Improving a minibinder against a MarR family regulator

The target is a MarR family DNA-binding transcriptional regulator from Alphaproteobacteria.

Target sequence: MRPFGLTNGQLSLMMALNRSEPPAIGRLAPFLGMDPSTLTAAVKPLSRRGLLVVEPDPDDGRSRLLRITPEGVSLLREAAEAWREAHAELDSALPAGLPAELRDGLALLADLP

Starting binder sequence: MSKRIIKILKHYAFNMMFEGWEIAAEYGDEEAEEKGQKLFKLGNKAKNRLEALEEKVEKEEQQ

Modelled complex:
């Protein structure tokens, strides 16, 4: 669903920026499991839309920090609301007990070597 | 099988990511931020693995 003009990857990136300290791009790519060049390409349209800014790291001039803007946070809140409604519809459409089993299975999937 | 099942699983993985984000954003303290980021990371890793599986299934269907 793309009513906000964002891909799932762009949403994931923006969610990862909601931190007390803005992360460096070099740390964010492995956190997201993304190739660094793919991450850099995803950042550009978000920056052009004013949803995040790229700043030099004051402690390391070669490093760049990503900061989500107030506009970016507002868009994420709207997206979360829409997602919550879609998720509730899916939950109610599945057989009783299956949603809990799916969540357990995803935790196992994430822990596989 | 299973493009539909994979899509359902990806939906649940992405929901874990949103839940983690909301925990970190809603409570605003360091412990909530850490807990929310752990849940986000778990969902994101599952999502990435499901995307790889989805890609493999699509290649097999084309052959």
């Amino acid at each position: 669903m793309r009513p906000f003009g964002l891909t799932n990857g762009q949403l994931s990136l923006m969610m990862a920026l909601n931190r007390s300290e803005p992360p460096a791009i070099g740390r964010l790519a492995p956190f997201l499991g993304m190739d660094p060049s793919t991450l850099t390409a995803a950042v550009k349209p978000l920056s052009r839309r004013g949803l995040l800014v790229v700043e030099p790291d004051p402690d390391d001039g070669r490093s760049r920090l990503l900061r989500i803007t107030p506009e970016g946070v507002s868009l994420l809140r709207e997206a979360a609301e829409a997602w919550r409604e879609a998720h509730a519809e899916l939950d109610s459409a599945l057989p009783a007990g299956l949603p809990a089993e799916l969540r357990d299975g995803l935790a196992l999937l994430a822990d596989l070597p | 099988m299973s493009k539909r099942i994979i899509k359902i699983l990806k939906h649940y993985a992405f929901n874990m990511m949103f839940e983690g984000w909301e925990i970190a954003a809603e409570y605003g303290d360091e412990e909530a931020e850490e807990k929310g980021q752990k849940l986000f990371k778990l969902g994101n890793k599952a999502k990435n693995r499901l995307e790889a599986l989805e890609e493999k299934v699509e290649k097999e269907e084309q052959q």

None of these binders has been made or tested; all structures and binding effects are predictions.

The first variant changes the binder from Y to F at position 12, F to M at 14, N to D at 15 and R to K at 49. It is thought to leave the binder about as able to bind the target. Binder F12 keeps tyrosine's nonpolar contacts but loses its hydrogen bond to target D91. Binder D15 gains a salt bridge to target R103, while binder M14 touches less than phenylalanine does. Gains and losses may cancel, and the starting design remains the running best.

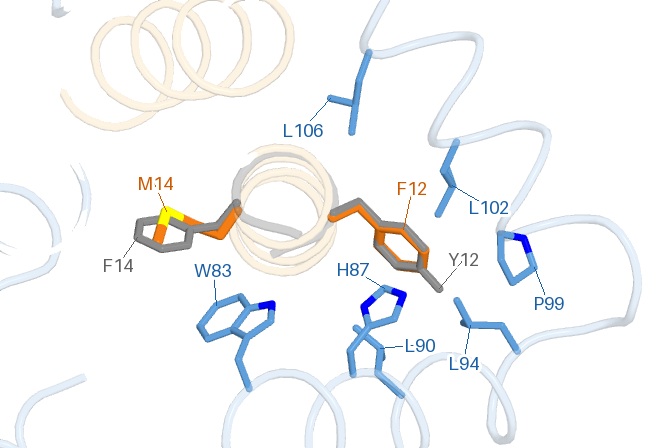
Y to F at 12 and F to M at 14 near target W83, H87 and L102, with old side chains gray, new ones orange and target residues blue. Each close-up shows one of several predicted models, with close polar atoms joined by dashes; a bond that most other predictions lack is treated as absent in the text.

Next come Y to F at position 12, N to D at 15, Q to L at 37 and K to F at 47. With these replacements, the binder is predicted to bind better. Binder D15 hydrogen-bonds to target W83 as well as H87. Binder L37 and F47, replacing residues that hardly reach the target, lie against target R19 and N8. The added contact may help, though no replacement is isolated. This becomes the running best.

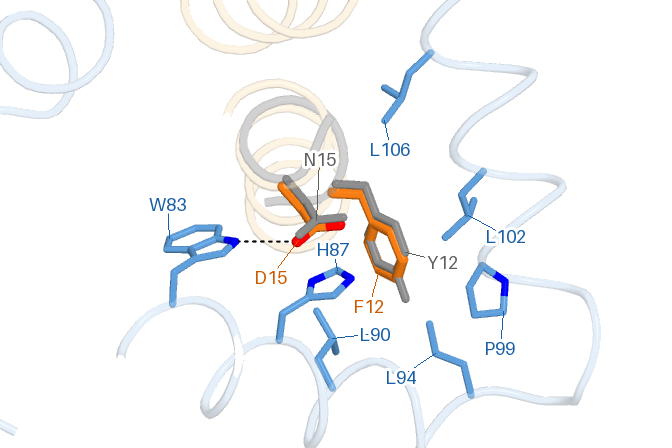
Y to F at 12 and N to D at 15, with target W83, H87 and L90.

Now take F to I at position 12, M to T at 17, W to E at 21 and A to L at 46. Compared with the running best, this variant is expected to bind far more weakly. It cannot be placed reliably on the target, so its contacts are unknown. Losing binder M17's hold on target S12 and M15 is one possible cause.

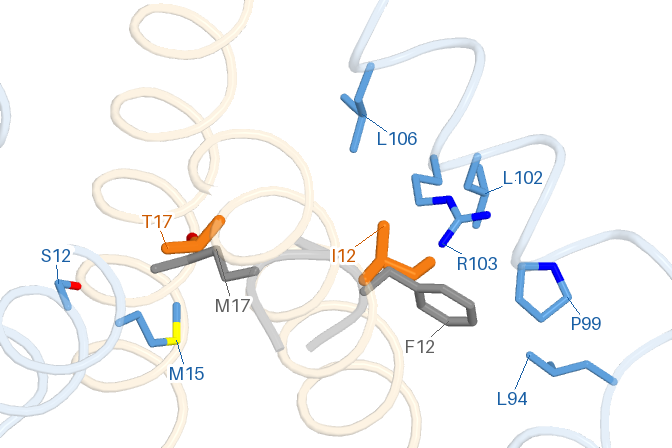
F to I at 12 and M to T at 17, with target S12, M15 and L102.

Another variant has W to Y at position 21, E to W at 33, L to V at 42 and F to Q at 47. Against the running best, it loses heavily on predicted affinity. Again, no trustworthy complex emerges. Tryptophan is unlikely to reproduce binder E33's hydrogen bonds to target S20, but any of the replacements could be responsible.

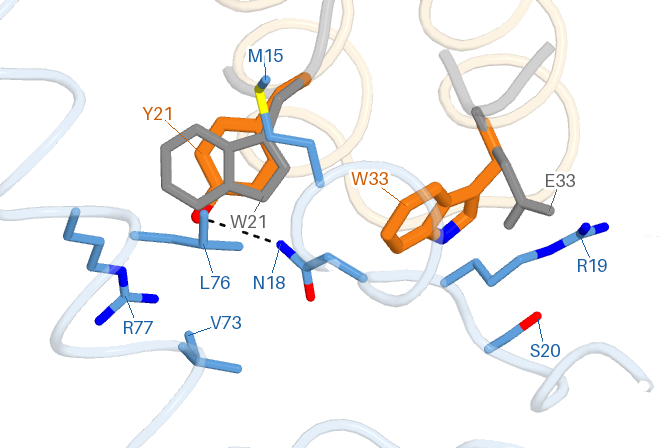
W to Y at 21 and E to W at 33, with target N18, R19 and S20.

The variant with F to I at position 12, F to M at 14, N to L at 48 and R to K at 49 is thought to bind about as well as the running best. Binder I12 leaves target H87 and L90 to lie against L102, R103 and L106. Binder L48 gives up a hydrogen bond to the target L32 backbone, while binder F18 gains contact with target M1 and L11. Position 12 apparently need not be aromatic. The running best stays.

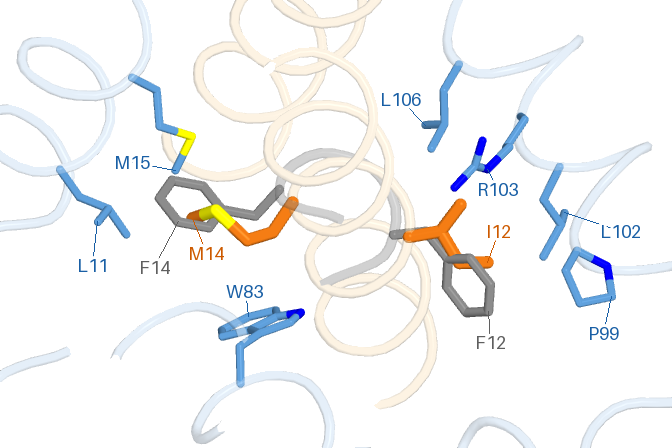
F to I at 12 and F to M at 14, with target L11, W83 and L102.

If R to K at position 49 is made alone, the binder is predicted to bind about equally well. Lysine makes less side-chain contact but keeps arginine's hydrogen bonds to the backbone of target L109, A110 and L112. Exposed carbonyls at a helix end suit a positive hydrogen-bond donor, which probably explains why either serves. The replacement is not kept here.

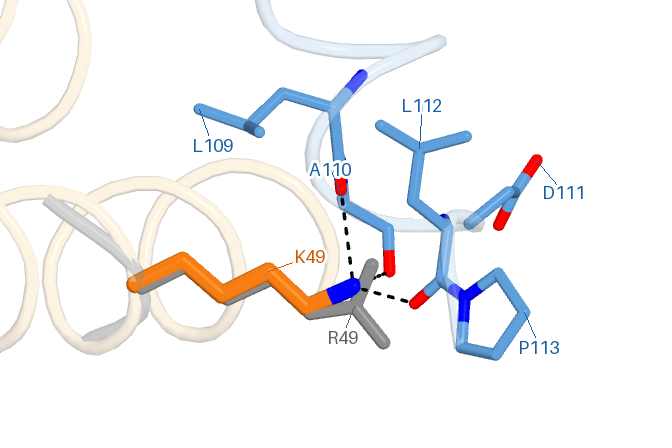
R to K at 49 beside target L109, A110 and L112.

Next are L to A at position 9, F to Y at 12, E to Y at 22 and A to V at 46. Relative to the running best, the variant's modelled binding is weaker. Binder Y12 regains the hydrogen bond to target D91, but binder Y22 forfeits the salt bridge to target R84, and binder H11 and D15 lose their hydrogen bonds to target H87. These polar losses may outweigh the gain.

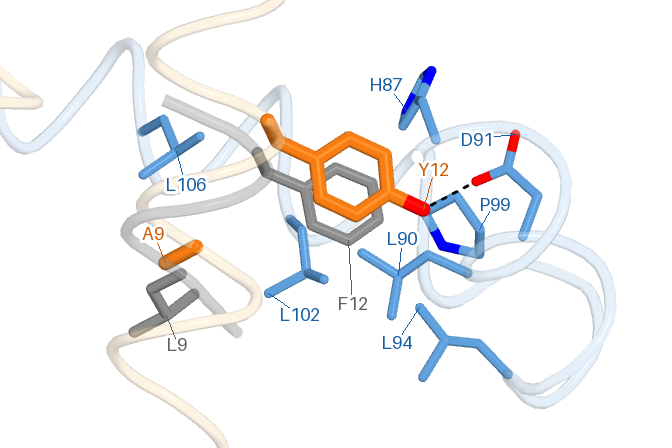
F to Y at 12 and L to A at 9, with target D91, L102 and L106.

The following variant combines A to G at position 25, K to H at 41 and R to K at 49. Against the running best, it wins on predicted affinity. Binder H41 stays against target F31 and adds a hydrogen bond to its backbone, while binder K45 trades a hydrogen bond to target A110 for a salt bridge to D111. Since K49 alone makes little difference, the gain probably involves H41 or G25. All three replacements carry forward.

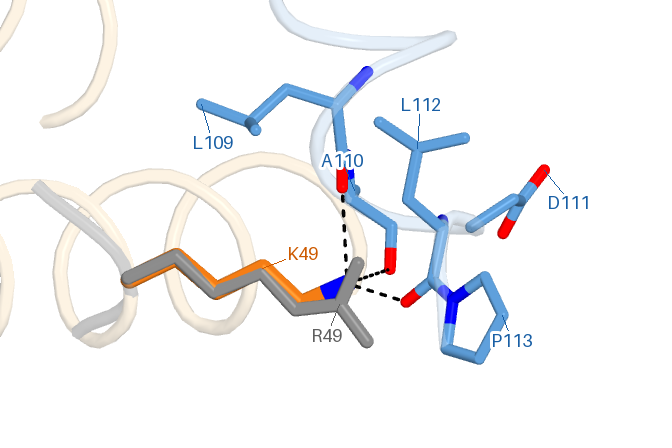
R to K at 49, with target L109 through P113.

The variant with only W to S at position 21 is thought to leave the binder better able to bind. Tryptophan spreads across target M15, N18, L76 and R77. Serine gives up L76 and R77 but adds hydrogen bonds to N18 and the M15 backbone. A small hydroxyl seems to suit these polar groups better than a bulky ring does. This is the new running best.

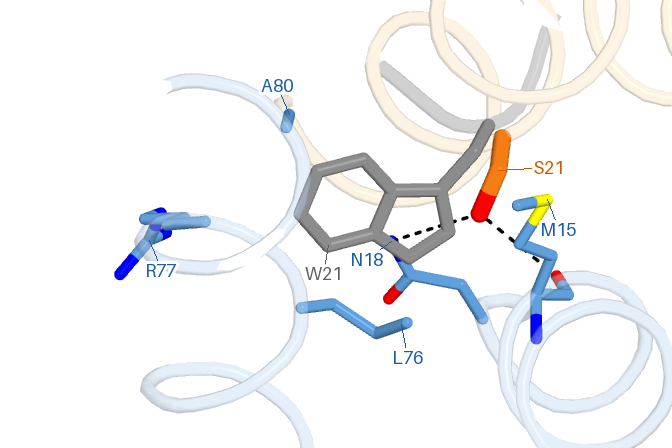
W to S at 21 among target M15, N18, L76 and R77.

If S to A at position 21, L to I at 42, A to R at 46 and N to Q at 48 are made, the binder is expected to bind far worse. Alanine cannot make serine's side-chain hydrogen bonds. Binder R46 contacts target L109 instead of L106, and binder M16 also loses L106. The missing hydroxyl and the crowding of a small position by arginine are both plausible causes.

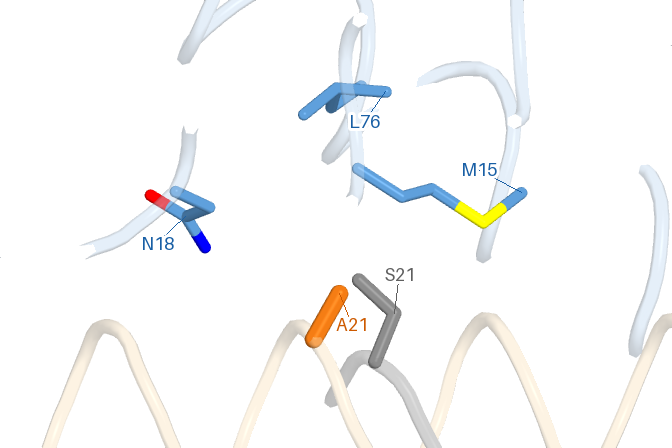
S to A at 21, with target M15, N18 and L76.

Now consider F to Y at position 12, E to A at 33 and N to Q at 44. Next to the running best, the variant is computed to bind more weakly. Binder Y12 again bonds to target D91, and binder Q44 keeps the bond to the target L32 backbone, though binder N48 loses its own. Binder A33 abandons target R19 and S20, and losing glutamate's hydrogen bonds to S20 is a likely cost.

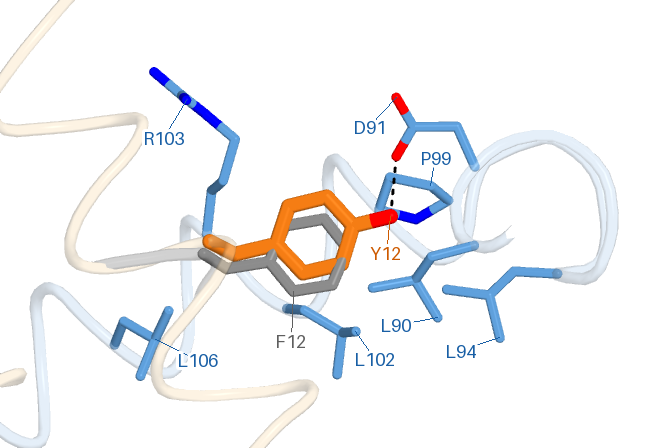
F to Y at 12, with target L90, D91 and L94.

The next variant brings F to M at position 14, Y to P at 27, L to M at 42 and N to L at 48. It beats the running best on predicted affinity. Binder M42 reaches target A107, which leucine only grazes. Binder M14 keeps target L11 and W83, and binder F18 also meets L11. Binder L48 loses its backbone partner on the target, and binder P27 sits in a loop without lasting target contact. The contacts do not clearly explain the gain. All four replacements are kept.

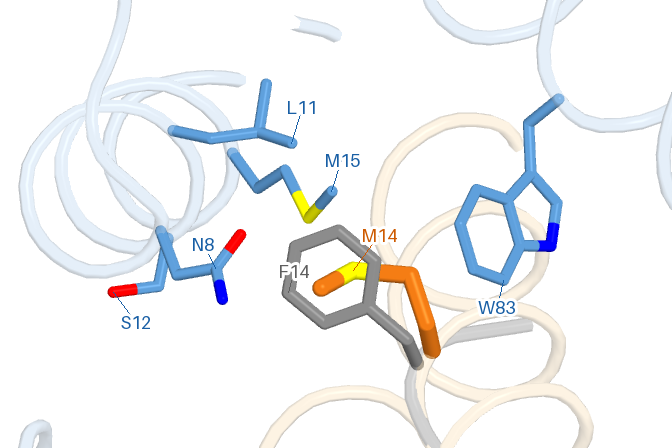
F to M at 14, with target L11, M15 and W83.

The variant with D to L at position 15, E to K at 19, A to H at 24 and K to R at 49 is thought to be far less able to bind. In the running best, binder D15 and E19 both form salt bridges with target R103. Both vanish, and lysine may repel that arginine. New contacts from binder H24 to target A16 and N18 apparently cannot compensate.

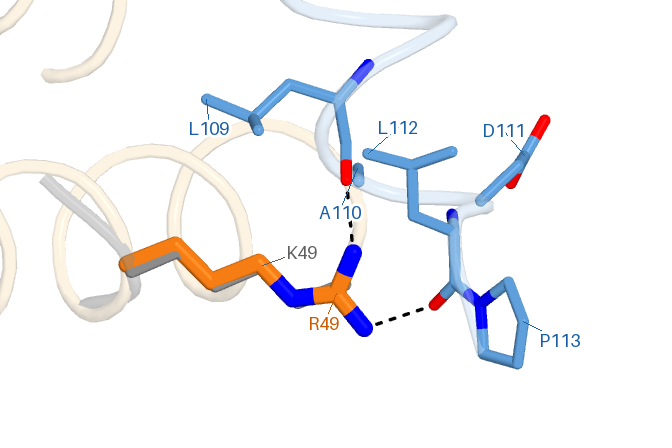
K to R at 49, with target L109, A110 and L112.

With L to F at position 9, M to S at 14, E to D at 19 and G to Y at 25, the binder is predicted to bind far worse. Binder D19 preserves the salt bridge to target R103. However, binder S14 loses target L11, binder F9 shifts from target L106 to L102, and binder Y25 loses glycine's backbone hydrogen bond to target N18. Poorer shape matching is a possible explanation.

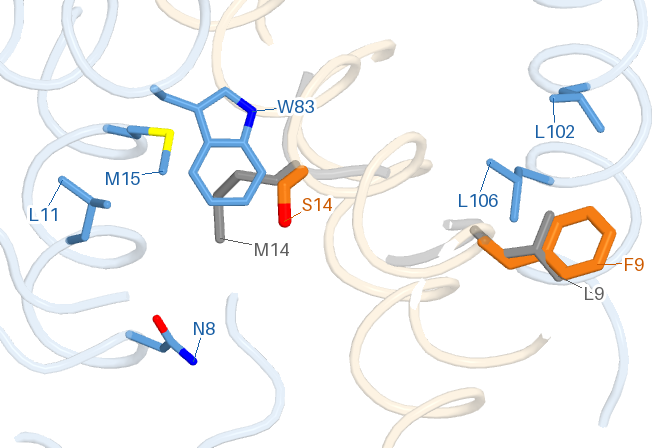
M to S at 14 and L to F at 9, with target L11, W83, L102 and L106.

Then come F to T at position 12, E to Y at 19, F to Y at 47 and K to P at 49. Versus the running best, expected binding is much weaker. Binder T12 scarcely reaches the target patch that phenylalanine covers, and binder Y19 loses the salt bridge to target R103. Binder P49 cannot donate hydrogen bonds and may distort its helix. A new hydrogen bond from binder Y47 to target N8 seems small recompense.

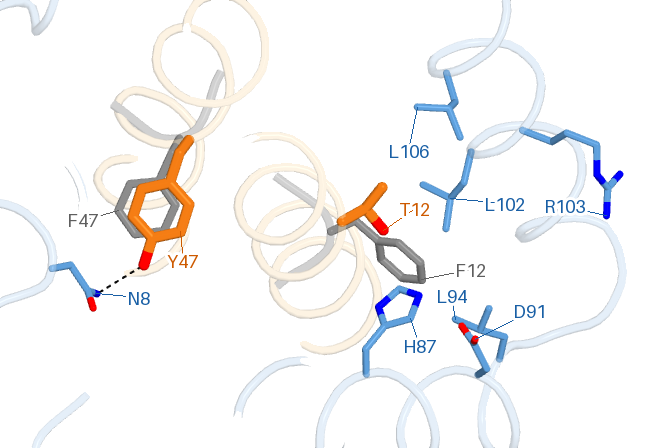
F to T at 12 and F to Y at 47, with target N8, H87 and L102.

Another variant has I to L at position 8, F to E at 12 and D to E at 15. Against the running best, it roughly ties on predicted affinity. Binder E12 forms a salt bridge with target R103, and binder E15 switches from R103 to R84. Binder L8 spreads onto target L94 and L102, perhaps covering for the missing ring. The running best stays.

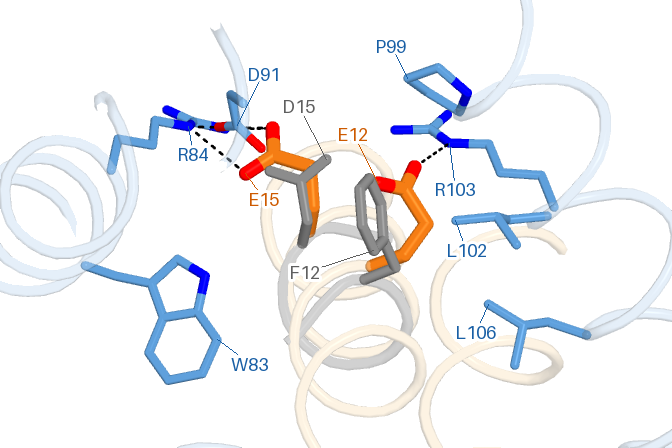
F to E at 12 and D to E at 15, with target R84, L102 and R103.

The variant with F to I at position 40, K to N at 45, K to G at 49 and L to K at 50 is thought to leave the binder far less able to bind. No dependable binding arrangement is found. It removes the binder's ring lying among target M15, F31 and L32, along with side chains that hold target L109 through L112, and either loss could matter.

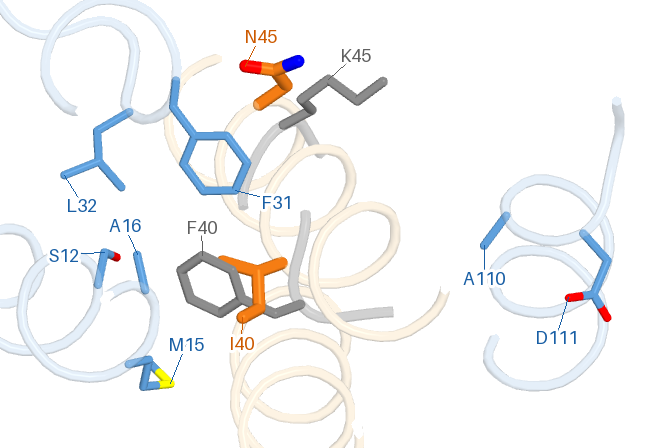
F to I at 40 and K to N at 45, with target M15, F31, L32 and D111.

The overall best is the design that adds M14, P27, M42 and L48 to the earlier retained replacements. It has a confidently modelled interface and is predicted to bind far better than the start.

Final binder sequence: MSKRIIKILKHFAMDMMFEGSEIAGEPGDEEAEEKGLKLFHMGNKAFLKLEALEEKVEKEEQQ

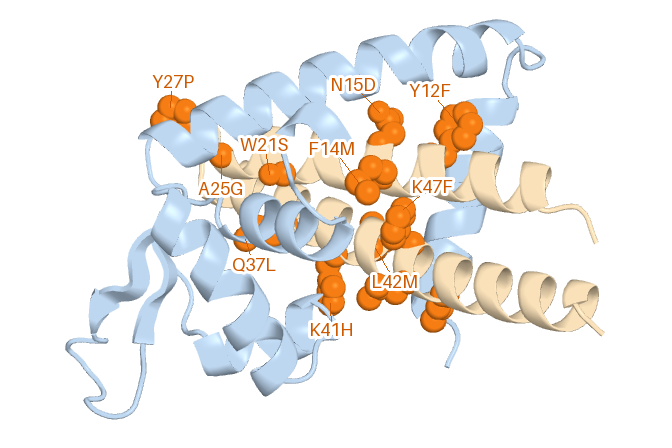
The final complex, with the target pale blue, the binder pale orange and side chains that differ from the start as orange spheres.

For this target, the predictions favor a nonpolar core with well-placed polar groups around it. On the binder's first helix, F12 covers target L90, L94, P99 and L102, while M14, M17 and F18 cover the region around target L11, M15 and W83. Position 12 tolerates isoleucine or glutamate alongside other replacements. Acidic binder residues at 15, 19 and 22 complement target R103 and R84. The clearest single lesson is serine rather than tryptophan at 21, bonding to target M15 and N18.

On the second helix, the favored design has E33 for target S20, F40 and H41 against target F31, N44 for the target L32 backbone and K45 for target D111. Position 49 suits lysine or arginine facing the backbone of target L109 through L112. The predictions argue against removing the acidic residues or F40, putting bulky side chains at 25 or 46, and placing proline or glycine at 49, although each of these warnings comes from variants with several replacements.